The target was an unannotated protein from a freshwater metagenome, possibly just one domain of it.

Target sequence: MLRDDADALDQLAETEFAAHEPLSLEIARLEKLPKAIRTRVLRLAIYAAGAPTGSLGADHITPIEAFITDWSGQGPSDLPGGVRVSRISGRLSLSR

Starting nanobody, numbered sequentially along the chain: EVQLVESGGGLVQAGGSLRLSCVASGITISGRIMAWYRQPPGNERDWVATIPGGRTIYADSVKGRFTVSRDNAKNTLYLQMNSLEPEDTATYYCWDLRYDIWGQGTLVTVSS

Folding the sequences together gives this model.
Amino acid sequence: MLRDDADALDQLAETEFAAHEPLSLEIARLEKLPKAIRTRVLRLAIYAAGAPTGSLGADHITPIEAFITDWSGQGPSDLPGGVRVSRISGRLSLSR
Amino acid sequence: EVQLVESGGGLVQAGGSLRLSCVASGITISGRIMAWYRQPPGNERDWVATIPGGRTIYADSVKGRFTVSRDNAKNTLYLQMNSLEPEDTATYYCWDLRYDIWGQGTLVTVSS
């Protein structure tokens, strides 16, 4: 039951991520997502950019989600594996 | 059970080419986010490329020389490596993001 729900959410997040430019995600699009999908898309994007598997916790994701849902001009967020995330010109930009 | 099996590694001269294969079983690779990593001797595993549902992303060190592709009919992910350099010497692994599953790796040795 709960596993079936998690699989469905994972599939929706994968489909959503596939619709984005993988290193430059559109903020307006992310903003419309339910939180459960948005946080999954963020994890997908960061791991796809080469962050070490299993390295992301809530303390890494919460600041990134704030770029979308609680924006006040914050500086870039540095993540494991040398992945850096910032908000630039309405996009969530990922670099290494 | 999900398994990934890499093959195609070997010894190659600098400037040469190799094509690595990653055959998947227990999953259908179409549309999945998968990646290639490499581990040089005595070093940490390092990211090479990711193939998401859209455009493939490459590490700067391999961009323009390496190409990832998939053959859905054969359920196989490929890494075409051109213009190989001694620094490309490593064990190469394929990886499936959803299940966090790795293959056993295939060794590539590039001689000068």
């Amino acid at each position: 039951m709960l596993r079936d729900d998690a699989d469905a959410l994972d599939q929706l997040a994968e489909t959503e991520f596939a619709a984005h430019e993988p290193l430059s995600l559109e903020i307006a699009r992310l903003e419309k997502l339910p939180k459960a999908i948005r946080t999954r898309v963020l994890r997908l994007a960061i791991y796809a950019a080469g962050a070490p598997t299993g390295s992301l916790g809530a303390d890494h994701i919460t600041p990134i989600e704030a770029f979308i849902t609680d924006w006040s001009g914050q500086g870039p967020s540095d993540l494991p594996g040398g992945v850096r995330v910032s908000r630039i010109s309405g996009r969530l930009s990922l670099s290494r | 059970e999900v398994q990934l099996v890499e093959s195609g590694g070997g010894l190659v001269q600098a400037g040469g080419s190799l094509r690595l294969s990653c055959v998947a079983s227990g999953i259908t690779i179409s549309g999945r986010i998968m990646a290639w990593y490499r581990q040089p001797p005595g070093n940490e595993r390092d990211w090479v490329a990711t193939i998401p549902g859209g455009r493939t992303i490459y590490a700067d060190s391999v961009k323009g020389r390496f190409t990832v592709s998939r053959d859905n009919a054969k359920n196989t992910l490929y890494l075409q490596m051109n213009s190989l350099e001694p620094e490309d010497t490593a064990t190469y692994y394929c990886w499936d993001l959803r299940y966090d599953i790795w293959g056993q790796g295939t060794l590539v040795t590039v001689s000068s």

All structures and effects on binding here are a model's predictions, presumably sensible estimates, and none was measured.

The first mutant, P52T+R55L, was expected to reduce affinity sharply relative to the starting design. In the binder's CDR2, P52 had rested against target P22, and R55 had formed a salt bridge with target E21. Threonine added polarity at a nonpolar contact and leucine removed the charge. The mutant could not be placed reliably, and either edit may have been responsible.

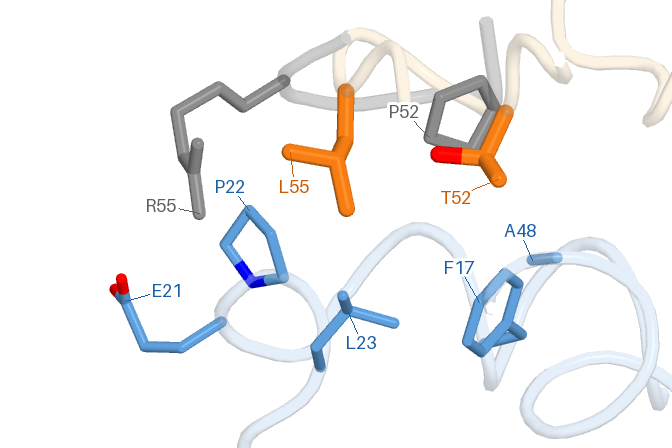
R55L and P52T near target E21 and P22, with old side chains in gray, new ones in orange and target residues in blue. Each close-up shows one of several predicted models, with close polar atoms joined by dashes; only those that persist from model to model count as bonds in the text.

I33F+R55N was also expected to reduce affinity greatly. I33, in CDR1, had fitted against F17 and L44 on the target's helices, where a rigid aromatic ring may have been too bulky. Asparagine also gave up the salt bridge to target E21. No dependable complex emerged to show which mattered.

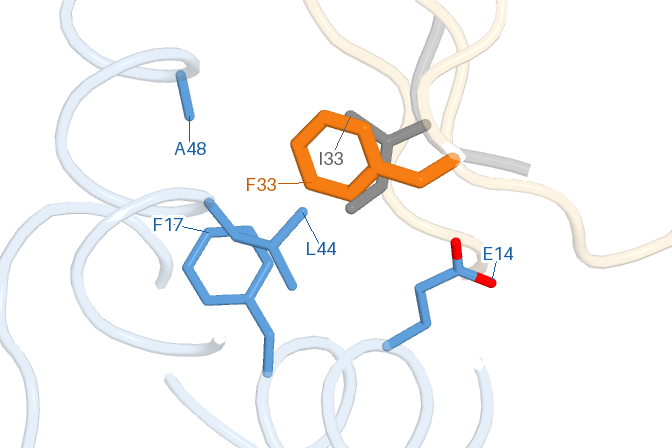
I33F beside target F17, L44 and A48.

With R98K+D100L in CDR3, a steep fall in affinity was predicted. R98 had lain against target E14 and formed a salt bridge with it, while D100 had hydrogen-bonded to target T53. Lysine kept the charge but lacked arginine's broad hydrogen-bonding head, and leucine's side chain could not hydrogen-bond at all. The mutant's position was uncertain.

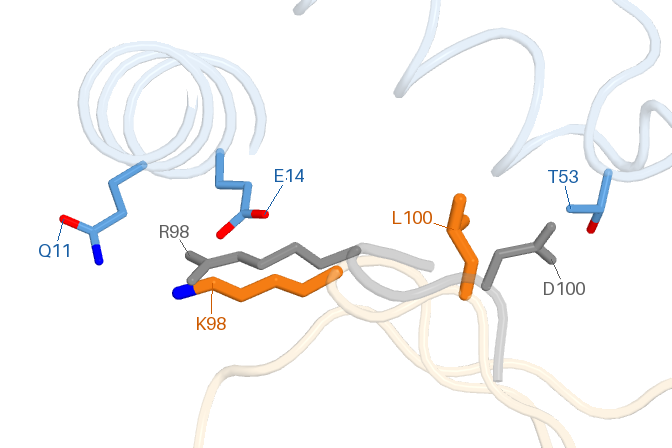
R98K and D100L with target Q11, E14 and T53.

T50N+R98K was expected to reduce affinity by a wide margin. The binder's T50, in CDR2, had touched target A48 and hydrogen-bonded to its backbone. Asparagine is polar too, but its longer reach may not have suited so close a contact. The model found no convincing pose, and R98K again shared the suspicion.

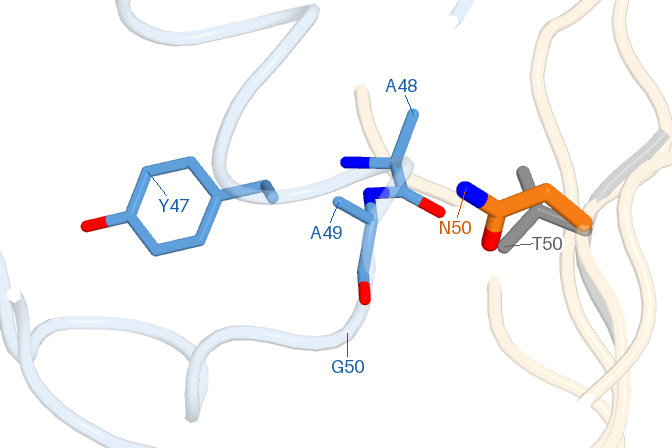
T50N, laid onto the earlier design's pose, near target Y47, A48 and A49.

A large reduction in affinity was expected from R55H+R98N. The edits removed the arginines that had paired with target E21 and E14, and the binding mode became unclear. Less attraction to this acidic surface was a plausible cause, though the two positions need not have mattered equally.

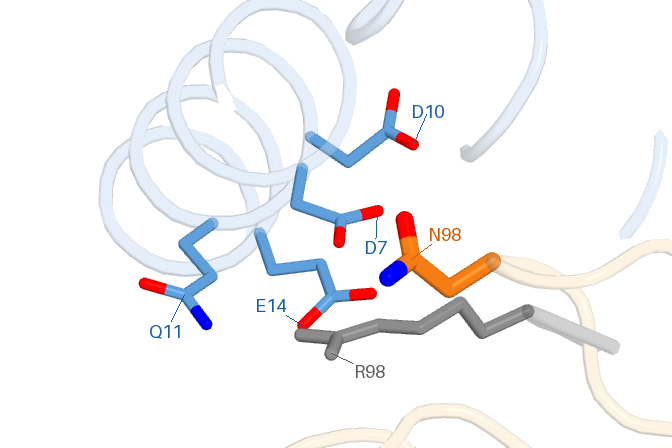
R98N facing target D7, D10, Q11 and E14.

For I57T+L97E, predicted affinity dropped heavily. I57 in CDR2 had covered the target's loop residues P22 and L23, and L97 in CDR3 had leaned on its helical L44 and Y47. Both contacts were hydrophobic, so a hydroxyl and especially a carboxylate would probably be costly to bury there. No reliable arrangement was found.

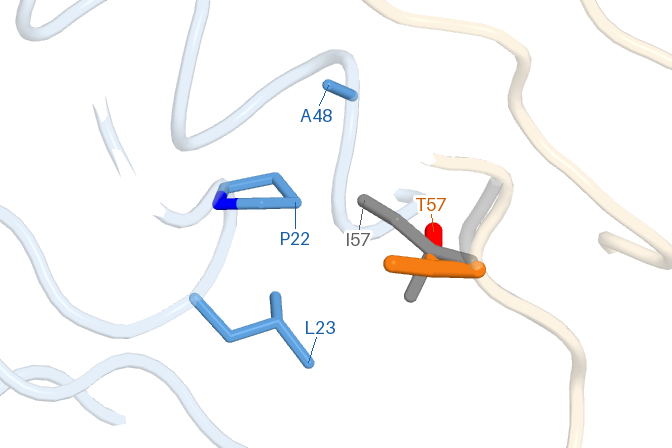
I57T, superimposed on the earlier design's pose, with target P22, L23 and A48.

I33W+R98Y was expected to reduce affinity severely. Tryptophan put a much larger group where isoleucine had met target F17 and L44, and tyrosine could not reproduce the charge pairing with target E14. Crowding and the lost salt bridge were both possible explanations, but the modelled complex was too uncertain to tell.

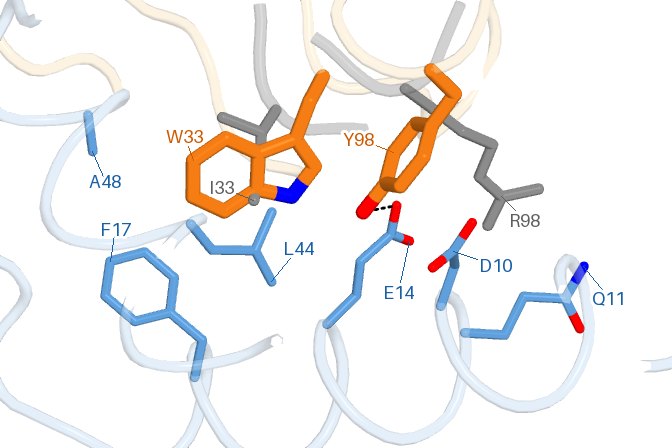
I33W and R98Y with target E14, F17 and L44.

The conservative pair T50S+L97V was expected to reduce affinity, though less drastically. Serine kept the hydroxyl that could bond to the backbone of target A48 but lost a methyl group, and valine had less reach toward target L44 and Y47. The pose was again unreliable, suggesting that at least one of these positions needed its full bulk.

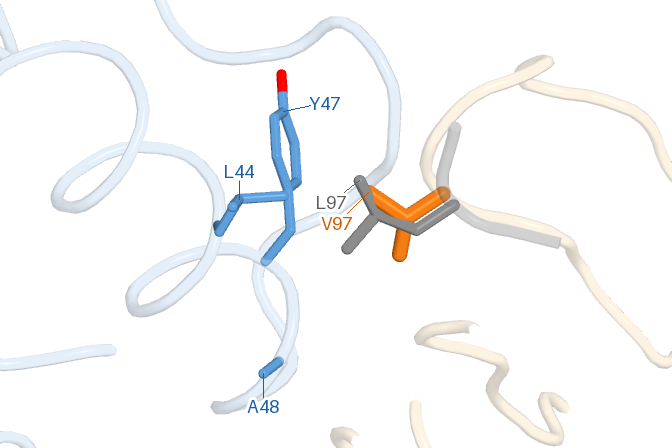
L97V next to target L44, Y47 and A48.

G53M+G54K was expected to enhance affinity. Both CDR2 glycines had only grazed target A18. Methionine now lay against that residue, while lysine contacted target A19 and H20 and hydrogen-bonded to the A19 backbone. The binder's R55 also gained contact with target P22. The added surface may have helped, although neither edit was tested alone. This mutant became the best design so far.

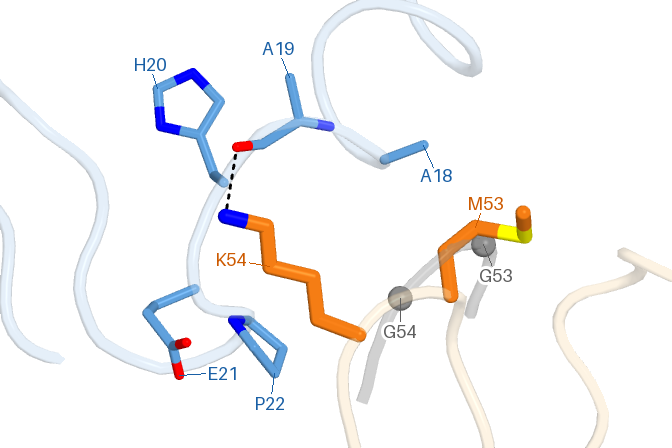
G54K and G53M alongside target A18, A19 and H20.

Adding T50L+W95D to that design was expected to reduce affinity drastically. Leucine had no hydroxyl for the backbone of target A48. In CDR3, aspartate replaced the broad ring that had rested on target T53 with a small charged group. Either change could explain why the binder no longer found a clear position.

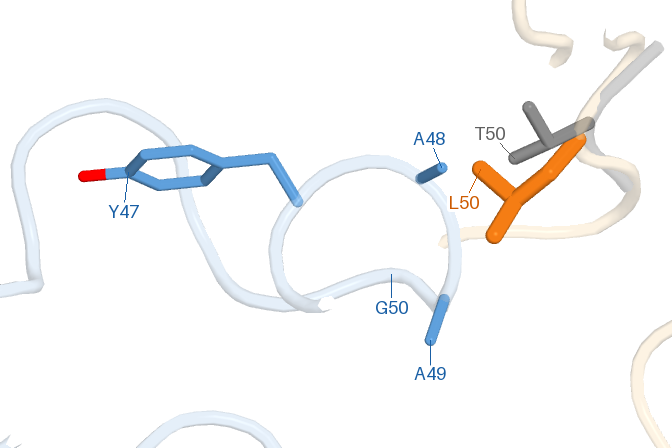
T50L, placed on the earlier design's pose, near target Y47, A48 and G50.

P52V+R55H was expected to enhance affinity over the best design so far. Where proline had touched target P22, valine met target F17, a good partner for a small hydrophobic side chain. Histidine kept the contact with target P22 but gave up the salt bridge to E21, and the binder's K54 lost its backbone hydrogen bond and its contact with target H20. Better nonpolar packing may have outweighed these losses. The E21 salt bridge was evidently dispensable here, which cast more suspicion on R98N in the earlier R55H mutant. Both edits were carried forward.

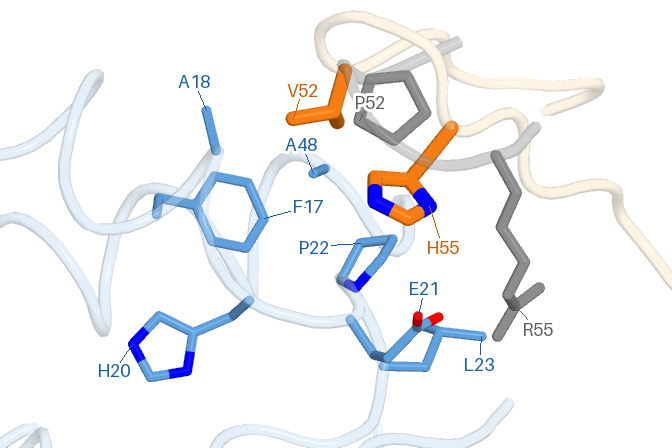
R55H and P52V with target F17, E21 and P22.

I29V+Y99D was expected to leave affinity essentially unchanged. Neither position, in CDR1 and CDR3 respectively, touched the target consistently before or after, which probably explained the tolerance. A hydrogen bond that the binder's R98 made to target Q11 in the best design so far disappeared without evident cost. The edits were not kept.

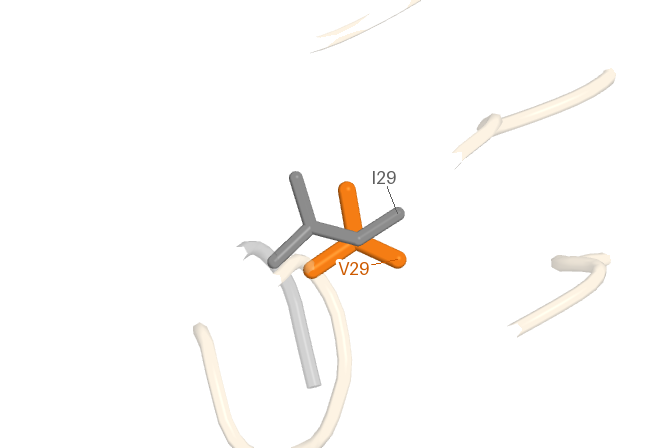
I29V, with no target residue close enough to be drawn.

Affinity was expected to be much reduced by V52I+H55L. Isoleucine added a carbon where valine had met target F17, and leucine replaced the flat, polar ring lying against target P22. The resulting pose could not be trusted. Tight space at 52 or a poor match for leucine at 55 might have been responsible, so extra hydrophobicity alone was not enough.

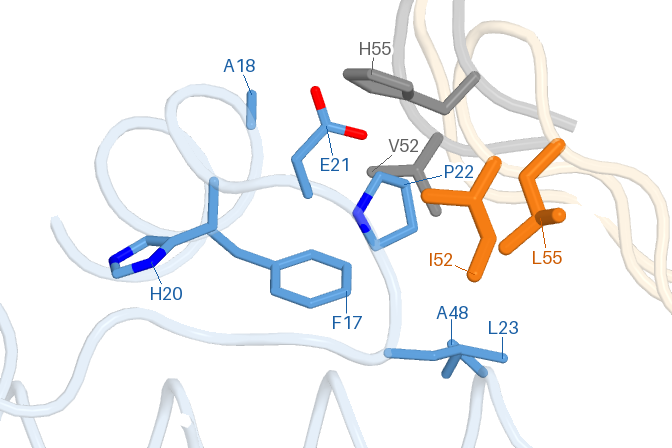
V52I and H55L near target F17, E21 and P22.

T50M+R98T brought a major reduction in expected affinity. Methionine could not supply the hydrogen bond to the backbone of target A48. Threonine at 98 was uncharged and probably too short to reach target E14 and Q11 as arginine had. With polar contacts in both CDR2 and CDR3 at stake, the binder's placement became doubtful.

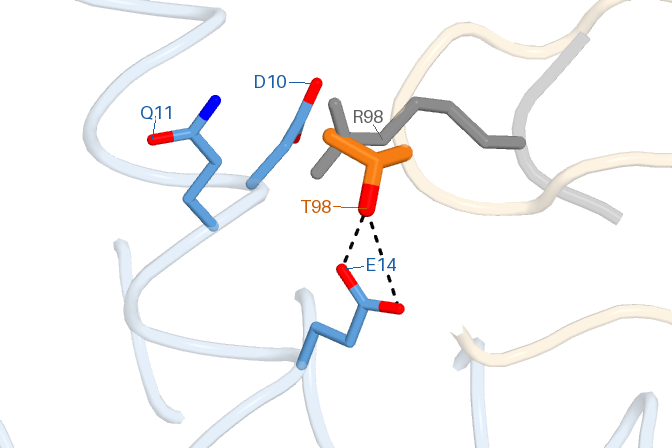
R98T opposite target D10, Q11 and E14.

G31N+M53G was expected to enhance affinity. Position 31 in CDR1 stayed clear of the target, and the restored glycine at 53 only brushed target A18. Elsewhere, binder I33 regained contact with target L44 and binder I57 with target P22, while R98 lost its hydrogen bond to target Q11. The edited residues' own contacts did not explain the gain, but the loops may have settled better onto the hydrophobic surface. Methionine at 53 was therefore unnecessary, and this mutant became the best design so far.

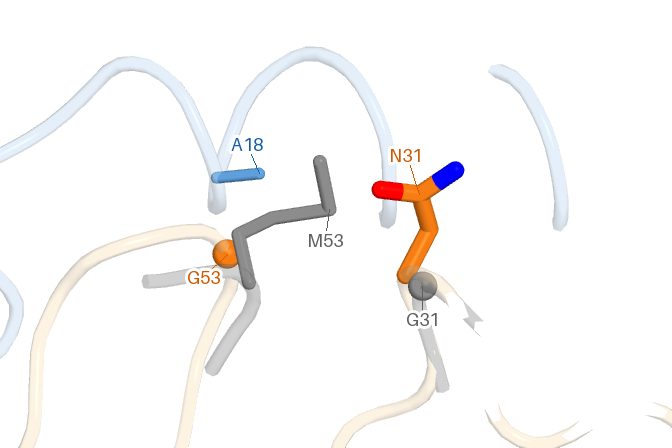
M53G and G31N, with target A18.

I33L+V52F was expected to reduce affinity substantially. Leucine kept target L44 and reached A48 but lost F17, while phenylalanine spread across target F17, P22 and A48. The binder's framework Y37 newly touched target T53 and hydrogen-bonded to the backbone of target A51. However, binder I57 traded target P22 for A48, and R98 and D100 lost their close packing with target E14 and T53. The new shapes may have shifted the binder into a poorer overall fit despite the added contacts.

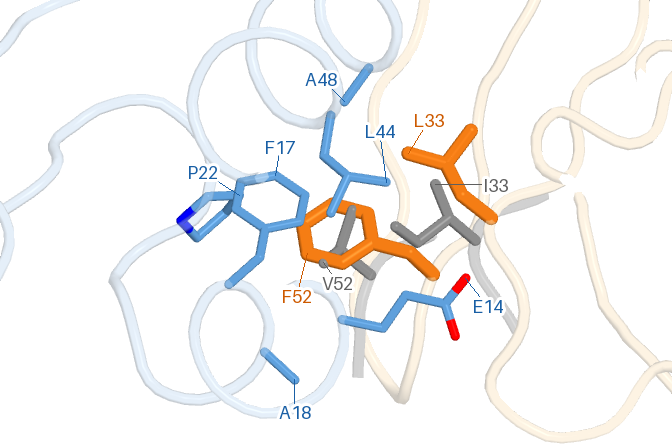
I33L and V52F among target F17, P22, L44 and A48.

For V52T+I57D, the expectation was greatly reduced affinity. Threonine resembled valine in shape but presented a hydroxyl toward target F17, and aspartate put a charge where isoleucine had covered target P22 and L23. No well-defined complex resulted, consistent with this patch preferring nonpolar partners.

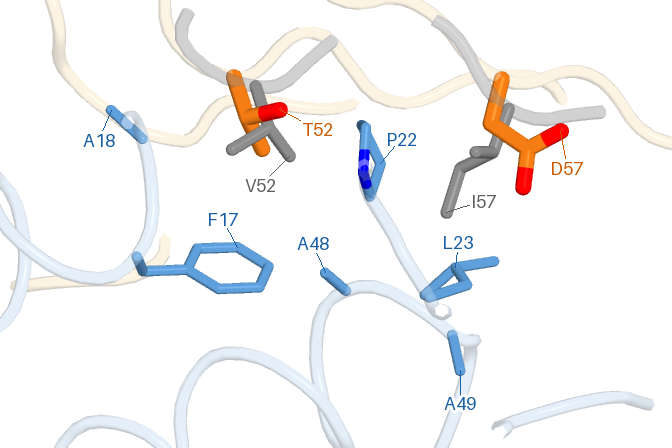
V52T and I57D by target F17, P22 and L23.

T50V+L97M was expected to reduce affinity strongly. Valine still touched target A48 but lost the hydrogen bond to its backbone. Methionine retained target L44 and Y47 and added A48, while the binder's D100 lost its packing against target T53. Since the hydrophobic contacts at both edited positions survived, the missing hydroxyl was a likely cause, though methionine could also have disturbed CDR3.

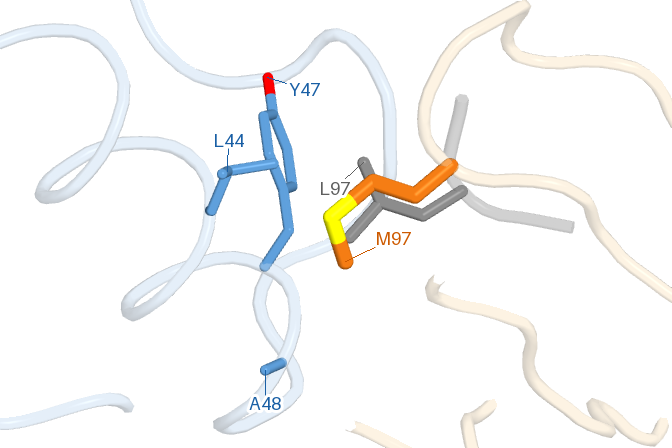
L97M against target L44, Y47 and A48.

A marked loss of affinity was predicted for I33M+R98S. Flexible methionine replaced the compact, branched side chain against target F17 and L44, and serine had neither the length nor the charge to pair with target E14. The model could not settle on a pose, leaving the two effects unresolved.

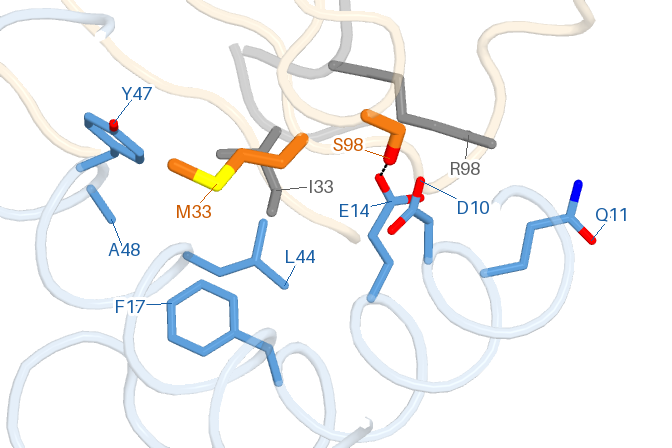
I33M and R98S with target E14, F17 and L44.

The best design overall was the one obtained with G31N+M53G. It differed from the start by G31N+P52V+G54K+R55H, had a confidently modelled interface, and was expected to have far higher affinity.

Final sequence: EVQLVESGGGLVQAGGSLRLSCVASGITISNRIMAWYRQPPGNERDWVATIVGKHTIYADSVKGRFTVSRDNAKNTLYLQMNSLEPEDTATYYCWDLRYDIWGQGTLVTVSS

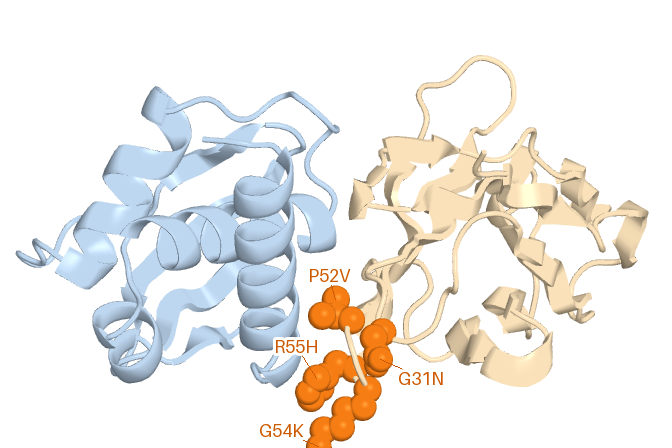
The whole final complex, with the target in pale blue, the binder in pale orange and side chains that differ from the start as orange spheres.

Overall, the predictions favored medium-sized aliphatic side chains over the target's hydrophobic surface: binder I33 on target F17 and L44, V52 on F17, I57 on P22 and L23, and L97 on L44 and Y47. The binder's H55 added a ring against target P22. Around these, the favored polar contacts ran from binder T50 to the backbone of target A48, from R98 to target E14, and from D100 to target T53, which binder W95 also covered. In the framework, D46 paired with target R96 and W47 lay against target A49, G50 and R96, though neither was varied.

The predictions disfavored every mutant that replaced binder I33, T50, I57, L97 or R98, even conservatively. Edits always came in pairs, so these preferences remained inferences. The changes to avoid appeared to be extra bulk at 33 or 52, polar or charged groups on the hydrophobic patch, and loss of the threonine at 50 or the arginine at 98. Contacts with target E21 and Q11 could be spared, and the predicted gains all involved the binder's CDR2 stretch from 52 to 55, with the other core residues left in place.